Client: This site on a eukaryotic proteasome beta subunit mixes greasy helical side chains with polar histidines and asparagine. How should a 63-residue minibinder cover the first kind while accommodating the second?

The target is: MDNTIQRLKAGEVNLGTSIMAVAYEGGVVIGADSRTTTGAYIANRVTDKLTHISDRIYCCRSGSAADTQAVADAVTHHLSLFSVLHGQPDVSTAAQLFSQIVYSNKEQLSAGIIVAGWDKHNGGSVYNVPLGGGVFKQPWAIGGSGSAYIYGYCDSNFRSGWNREQTLEFVKNALSLAMRRDGSSGGTIRMAAIDEEGVERHFVPGDKLPELAEKIC

The starting binder is: PSDFERVFVRLFVELLEEAMREGKLSSKLFDLAERILRAAASDDYDGAIRLIHQFIREYKREQ

The predicted pose of the binder on its target:
């Protein structure tokens, strides 16, 4: 269970209510809903929760908008200088840097982070950086309050060997299910497919979300 | 300053020192790096962070 909400201060914007990433043959898909809140109120219905970190590396963030933006900015700046010295960073390099910053401030930060991208050494990869730090390479990761509703779906339906289109469909369906069941999640779906050729953004407006989960219930 | 800001500044300073030793910085970037190091050494983390942002802007302009 994602507990980053427990650390939000009054008036803070809560970002990540449903976020996920999935590795596939040759790349990753990272995706999120678009709702942010302050307490019980919706602050933004169309937030872009996919954060660019470095070439071919993105994260999505749950918890405090301000805390996680500050962490993401710090990582982005560090990796800019890192690139001068060492060339393009691996996805794992980004994930470890997120973890170092989150761990050093675990009592004060409200942050859960999924790091996903492509690099020439490892291809597509997904790393979960939970509250309190740590770095866990996973075939798929989910986060935010909405993740509670889709653990079973993801565990039952994920298959290795998918292509990009199958993976995009899986992420869209999983996020749609979370958004229908989690009152803190909603709005639109934004996804990015990231591979050797680049980054392809996808947008699903709220009125075009799949209805599959409702019909199954 | 938060512990987050101290860690960020410390990690960035380690990379800056490496970049300065390797001679990979322009004169303007080298001057900014020295100012960042002095601010960090004086525990002026807010000042160091402002200078780091200036460093990154200048680095991007030079690319």
């Amino acid at each position: 269970m994602d507990n980053t909400i427990q650390r939000l201060k009054a008036g803070e914007v809560n970002l990540g209510t449903s976020i996920m990433a999935v590795a596939y043959e040759g790349g990753v898909v990272i995706g999120a809903d678009s709702r942010t809140t302050t307490g019980a109120y919706i602050a933004n219905r169309v937030t872009d929760k996919l954060t660019h970190i470095s070439d071919r590396i993105y994260c999505c963030r749950s918890g405090s908008a301000a805390d996680t933006q500050a962490v993401a900015d710090a990582v982005t700046h560090h990796l800019s200088l890192f690139s001068v010295l060492h060339g393009q960073p691996d996805v794992s390099t980004a994930a470890q840097l997120f973890s170092q910053i989150v761990y050093s401030n675990k009592e004060q930060l409200s942050a859960g982070i999924i790091v996903a991208g492509w690099d020439k050494h490892n291809g597509g990869s997904v790393y979960n950086v939970p509250l309190g730090g740590g770095v866990f390479k996973q075939p798929w990761a989910i986060g935010g309050s909405g993740s509670a509703y889709i653990y079973g779906y993801c565990d039952s339906n994920f298959r290795s060997g998918w292509n990009r289109e199958q993976t995009l469909e899986f992420v869209k369906n999983a996020l749609s299910l979370a958004m229908r069941r989690d009152g803190s999640s909603g709005g639109t779906i934004r996804m990015a497919a990231i591979d050797e050729e680049g980054v392809e953004r996808h947008f699903v407006p709220g009125d075009k979300l799949p209805e599959l989960a409702e019909k199954i219930c | 300053p938060s512990d987050f800001e101290r860690v960020f500044v410390r990690l960035f300073v380690e990379l800056l020192e490496e970049a300065m030793r390797e001679g990979k910085l322009s004169s303007k970037l080298f001057d900014l790096a020295e100012r960042i190091l002095r601010a960090a050494a004086s525990d002026d983390y807010d000042g160091a962070i402002r200078l780091i942002h200036q460093f990154i802007r200048e680095y991007k302009r030079e690319q």

Consultant: All structures and binding changes here come from computer prediction, not laboratory measurement. Initially, the binder's first and third helices make the interface. Each variant is compared with the parent sequence, meaning the best design so far.

Client: Does a variant with valine 7 to asparagine, phenylalanine 12 to lysine and isoleucine 56 to glutamine bind better or worse?

Consultant: Worse, by prediction. In the parent sequence, binder Val7 touches target Ser104, while binder Phe12 and Ile56 meet target His77. With all three made polar, no reliable pose emerges, and the blame can't be divided.

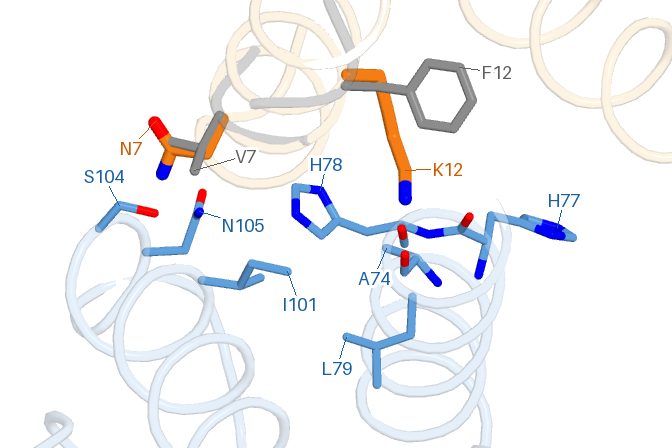
Phenylalanine 12 to lysine and valine 7 to asparagine, overlaid on the parent pose near target His77 and Ser104, with old side chains gray, new ones orange and target residues blue. These views use one predicted model apiece and draw its polar contacts as dashes; the discussion ignores those that don't recur across predictions.

Client: Would skipping phenylalanine 4 to glutamine, leucine 15 to valine and histidine 53 to asparagine mean missing a better binder?

Consultant: No, predicted binding declines, and the placement is uncertain. Binder Phe4 normally covers target Ala70, Val71 and Ile101, binder Leu15 reaches target Phe82, and binder His53 hydrogen-bonds to target His77. Smaller or more polar replacements may weaken these contacts.

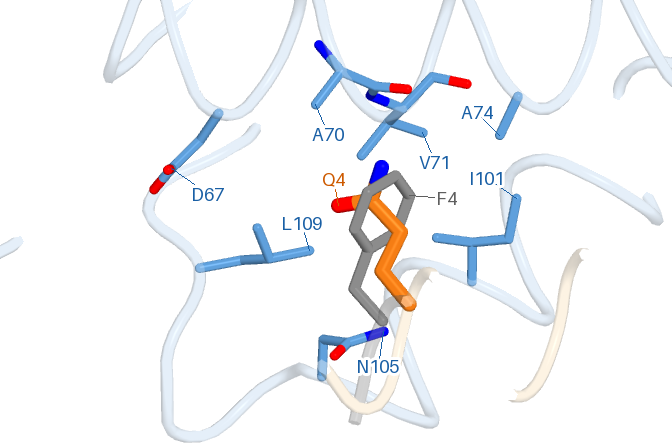
Phenylalanine 4 to glutamine, near target Ala70, Val71 and Ile101.

Client: How would you classify binding after glutamate 18 to arginine and histidine 53 to aspartate?

Consultant: Decreased in the model, with no dependable pose. Binder Glu18, against target Leu85, reverses charge, and the histidine bonded to target His77 is replaced. Either could matter.

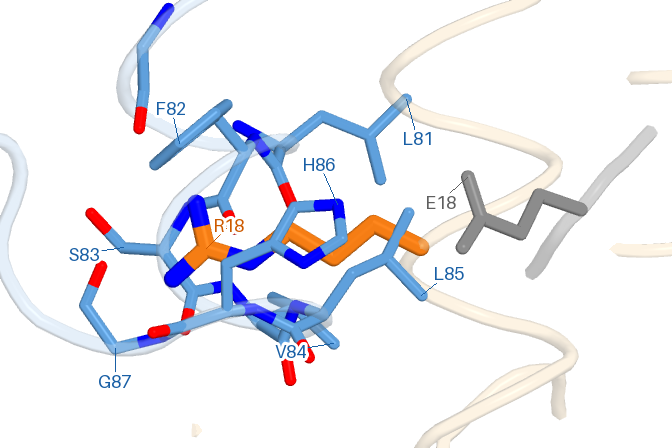
Glutamate 18 to arginine, overlaid on the parent pose near target Leu85.

Client: Phenylalanine 12 to aspartate with isoleucine 52 to valine: keep or toss?

Consultant: Keep; predicted binding improves greatly. Where binder Phe12 only pressed against target His77 and His78, Asp12 hydrogen-bonds to both and still touches target Leu81. A carboxylate plausibly suits histidines better than a nonpolar ring does.

Binder Val52 also gains contact with target His77 and Leu81, so neither mutation gets sole credit. Binder Tyr59 adds a hydrogen bond to the backbone of target Val84, though some first-helix contacts lapse. Both mutations enter the parent sequence.

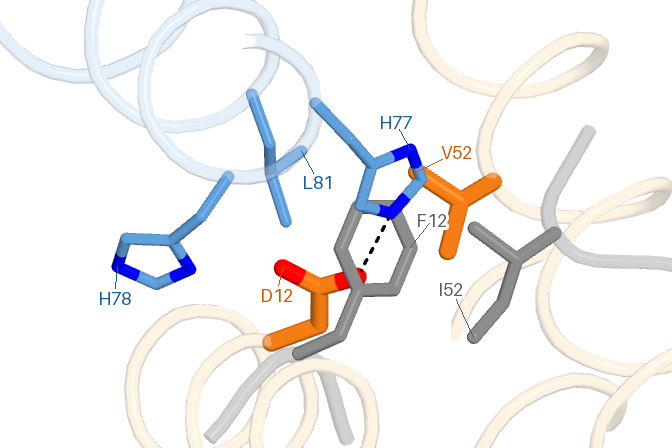
Phenylalanine 12 to aspartate and isoleucine 52 to valine, near target His77, His78 and Leu81.

Client: Could isoleucine 56 to methionine with tyrosine 59 to serine boost binding?

Consultant: No, it is expected to reduce binding. Binder Met56 keeps isoleucine's partners, but Ser59 loses tyrosine's bond to the target Val84 backbone and its contact with target Leu85. Serine's hydroxyl probably can't reach far enough.

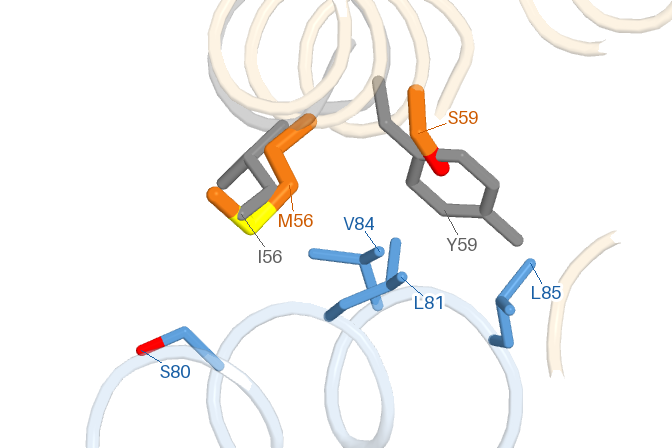
Isoleucine 56 to methionine and tyrosine 59 to serine, near target Val84 and Leu85.

Client: With aspartate 12 to leucine, histidine 53 to methionine and phenylalanine 55 to asparagine, is the complex more or less stable?

Consultant: Much less stable, as modelled, with no trustworthy pose. Leucine can't reproduce binder Asp12's hydrogen bonds, and asparagine seems a poor substitute for binder Phe55 against target Leu81 and Leu85.

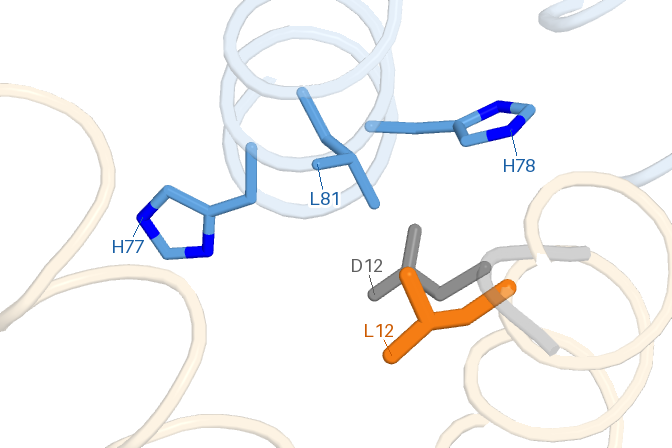
Aspartate 12 to leucine, near target His77 and His78.

Client: I'm considering ordering phenylalanine 4 to proline with arginine 10 to asparagine. Better or worse?

Consultant: Far worse, by prediction. The binder shifts, and its Pro4 has no stable hold on the target patch around Val71 and Ile101 that phenylalanine covered. Binder position 10 lacks lasting contact before and after, but could act indirectly.

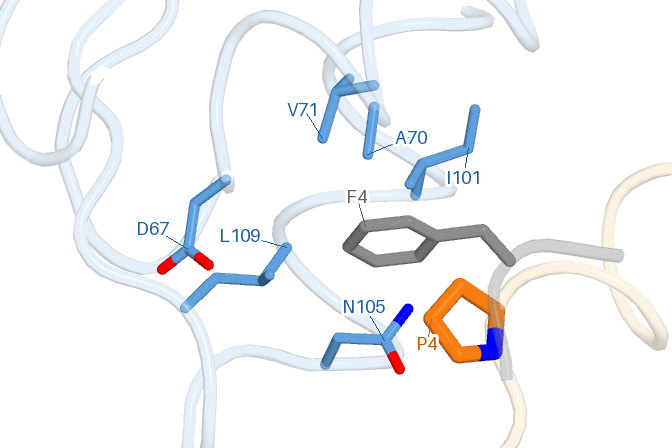
Phenylalanine 4 to proline, near target Val71 and Ile101.

Client: Would I miss anything by dropping the variant with phenylalanine 4 to leucine, leucine 15 to alanine and lysine 60 to leucine?

Consultant: No, computed binding declines. Binder Leu4 loses target Val71, Ile101 and Leu109, while binder Ala15 gives up target Leu81 and Phe82. Binder Leu60 still meets target Val84, so lost packing along the first helix is the likelier cause.

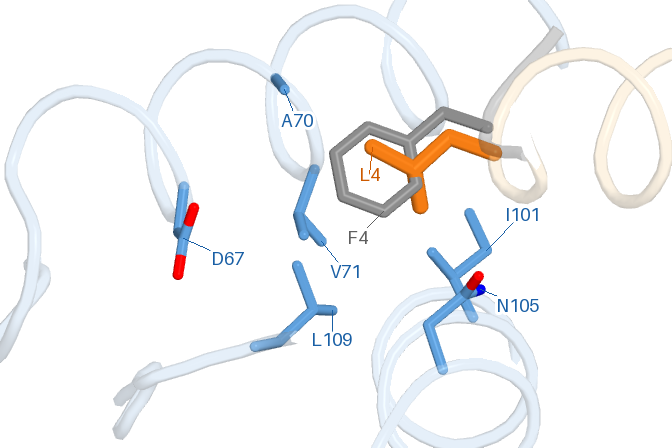
Phenylalanine 4 to leucine, near target Ala70 and Asn105.

Client: Classify the effect of leucine 11 to valine, glutamate 18 to isoleucine and isoleucine 56 to glutamine.

Consultant: Predicted binding is sharply decreased, and the pose is unresolved. Binder Leu11 ordinarily rests on target His78, and binder Ile56 on target Ser80, Leu81 and Val84. Glutamine may suit that mostly greasy patch poorly, and the new beta-branched residues may strain the first helix.

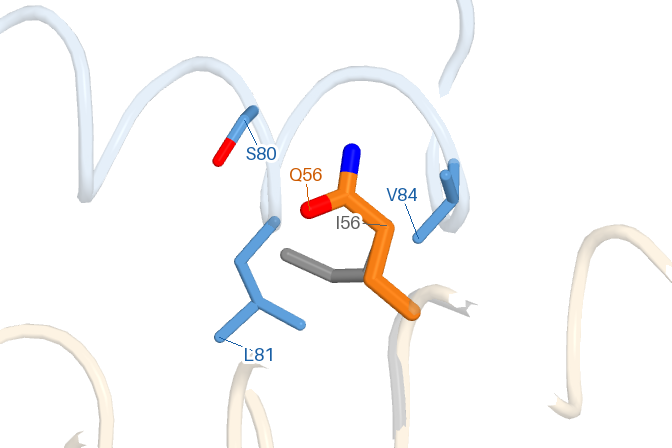
Isoleucine 56 to glutamine, overlaid on the parent pose near target Leu81 and Val84.

Client: Phenylalanine 4 to proline, phenylalanine 8 to glycine and aspartate 43 to glycine: keep or toss?

Consultant: Keep; modelled binding improves. Binder Pro4 now sits against target Ala70, Val71, Ile101 and Leu109. Binder Gly8 gives up phenylalanine's packing with target Ala74 and His77, while binder loop position 43 stays out of steady contact. Binder Asp3, Val7 and Leu15 pick up target Asn105, Ile101 and Leu85, respectively.

Removing the ring at position 8 may let proline settle where it previously couldn't, though no variant isolates this. All three mutations join the parent sequence.

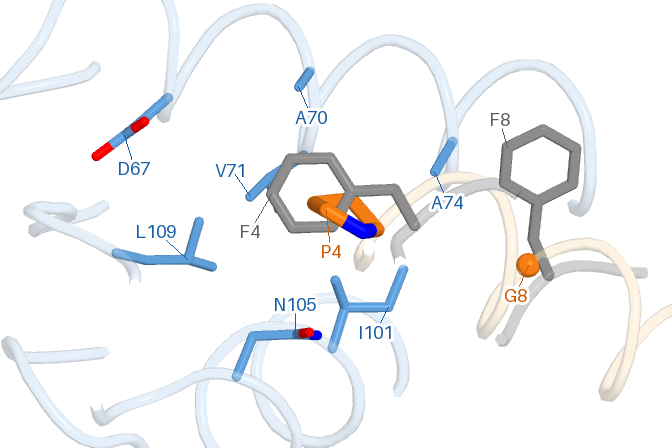
Phenylalanine 4 to proline and phenylalanine 8 to glycine, near target Val71, Ala74 and Ile101.

Client: Could aspartate 3 to proline, glutamate 18 to arginine and lysine 24 to methionine strengthen binding?

Consultant: No, a steep drop is predicted, without a credible pose. In the parent sequence, binder Asp3 touches target Asn105, binder Glu18 grazes target His86, and binder Lys24 has no regular partner. Such light contacts don't explain the loss.

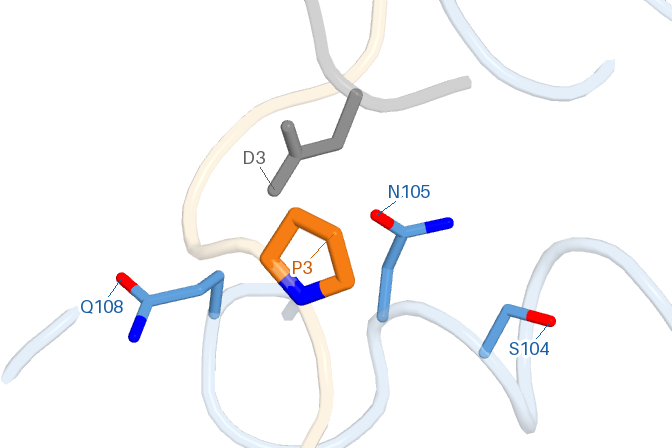
Aspartate 3 to proline, overlaid on the parent pose near target Asn105.

Client: Would proline 4 to leucine, valine 7 to tryptophan and aspartate 12 to glutamine make the complex more or less stable?

Consultant: Far less stable in the prediction. Binder Leu4 retains only target Ala70, and binder Trp7 finds nothing beyond valine's partner, target Ile101. Binder Gln12 bonds to the backbone of target His77 instead of to His78. Larger side chains may spoil a close fit.

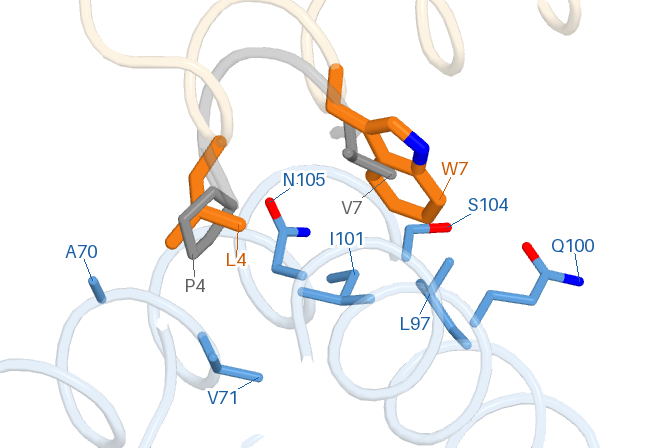
Proline 4 to leucine and valine 7 to tryptophan, near target Ala70 and Ile101.

Client: Does valine 7 to alanine with valine 13 to isoleucine bind better or worse?

Consultant: Neither; predicted binding is about the same. Binder Ala7 still reaches target Ile101, and binder position 13 remains uninvolved. Binder His53 gains a hydrogen bond to target His77 without evident benefit. The parent sequence stays.

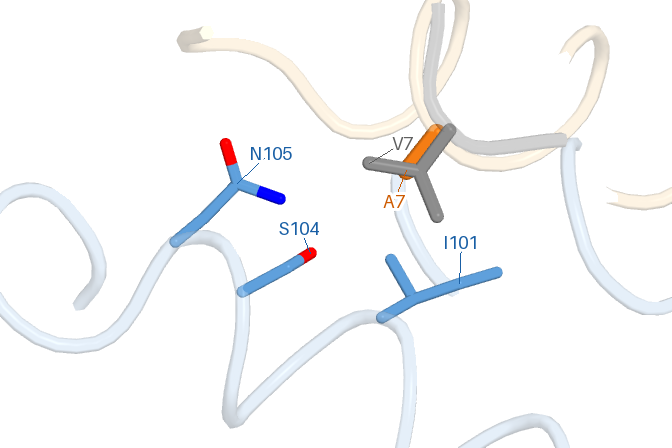
Valine 7 to alanine, near target Ile101.

Client: If I omit proline 4 to leucine, tyrosine 59 to leucine and lysine 60 to tryptophan, am I missing a better binder?

Consultant: No, computed binding falls heavily, leaving no clear pose. The mutations replace binder Pro4 at the target Val71 patch and binder Tyr59 and Lys60 at target Val84, possibly loosening both ends. Leucine also lacks tyrosine's hydrogen-bonding hydroxyl.

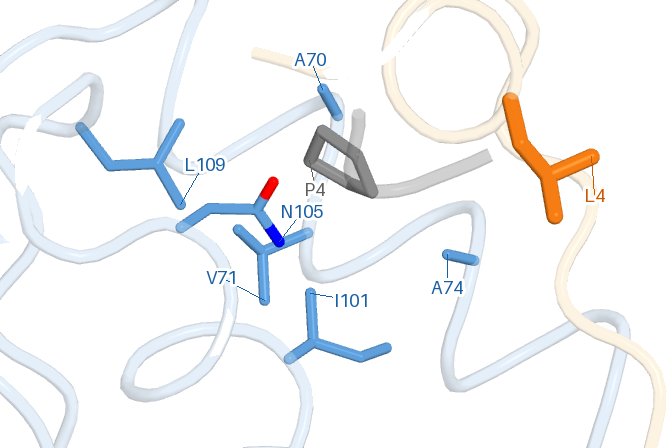
Proline 4 to leucine, overlaid on the parent pose near target Val71.

Client: How do you classify aspartate 3 to proline, proline 4 to tyrosine and valine 7 to alanine?

Consultant: Expected binding is greatly decreased, and the placement is unreliable. These binder positions normally meet the target around Val71, Ile101 and Asn105. Since binder Ala7 is tolerated elsewhere, crowding by tyrosine is a plausible but unproven cause.

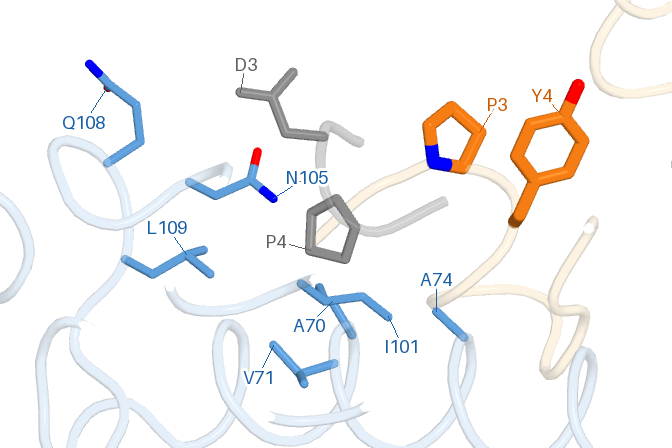
Proline 4 to tyrosine and aspartate 3 to proline, overlaid on the parent pose near target Ile101 and Asn105.

Client: Serine 2 to glutamine, aspartate 3 to proline and glutamate 18 to lysine: keep or toss?

Consultant: Either; predicted binding stays level, and the parent sequence stands. Binder Pro3 only brushes target Asn105, but binder Gln2 adds a backbone hydrogen bond to it, perhaps compensating. Binder Lys18 loses a marginal contact with target His86. Proline at position 3 is therefore not always harmful.

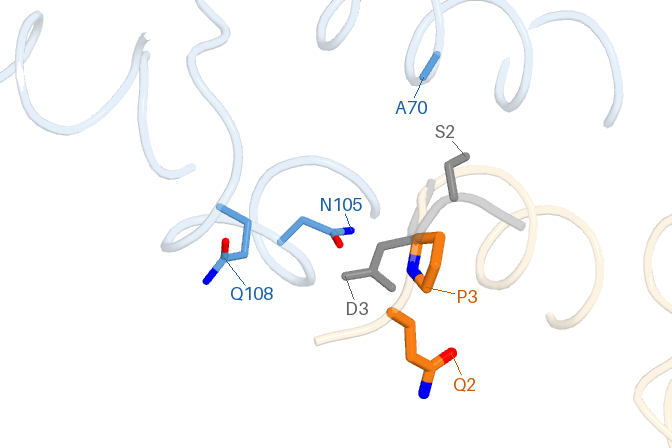
Aspartate 3 to proline and serine 2 to glutamine, near target Asn105.

Client: Could aspartate 12 to serine with phenylalanine 55 to valine boost binding?

Consultant: No, modelled binding drops sharply. Binder Ser12 still hydrogen-bonds to target His78 but lacks aspartate's charge and contact with target Leu81. Binder Val55 scarcely reaches target Leu81 and loses Leu85. Keeping the hydrogen bond is apparently not enough.

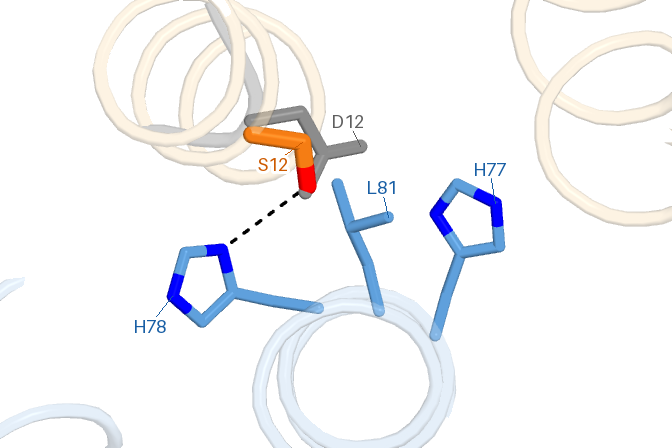
Aspartate 12 to serine, near target His78 and Leu81.

Client: Which design comes out best overall?

Consultant: The one carrying Pro4, Gly8, Asp12, Gly43 and Val52, predicted to bind far better than the start, with a confidently modelled interface.

Its sequence is: PSDPERVGVRLDVELLEEAMREGKLSSKLFDLAERILRAAASGDYDGAIRLVHQFIREYKREQ

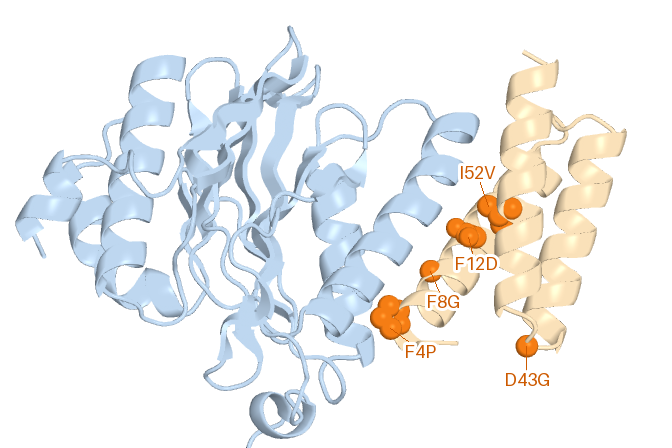
The final complex, with the target pale blue, the binder pale orange and side chains that differ from the start as orange spheres.

Client: So what does this target want?

Consultant: The predictions favor aspartate at binder position 12, hydrogen-bonding to target His78 amid nonpolar packing. Binder Leu15, Leu16, Val52, Phe55 and Ile56 surround target Leu81, and binder Tyr59 has the reach to bond with the backbone of target Val84. At the target's Val71 and Ile101 patch, they favor a compact binder Pro4, though only as seen together with Gly8 and Gly43.

They argue against shrinking binder positions 15, 55 or 59, making 56 polar, enlarging Pro4 or replacing Asp12. Every variant combines mutations, so each of these preferences remains an inference.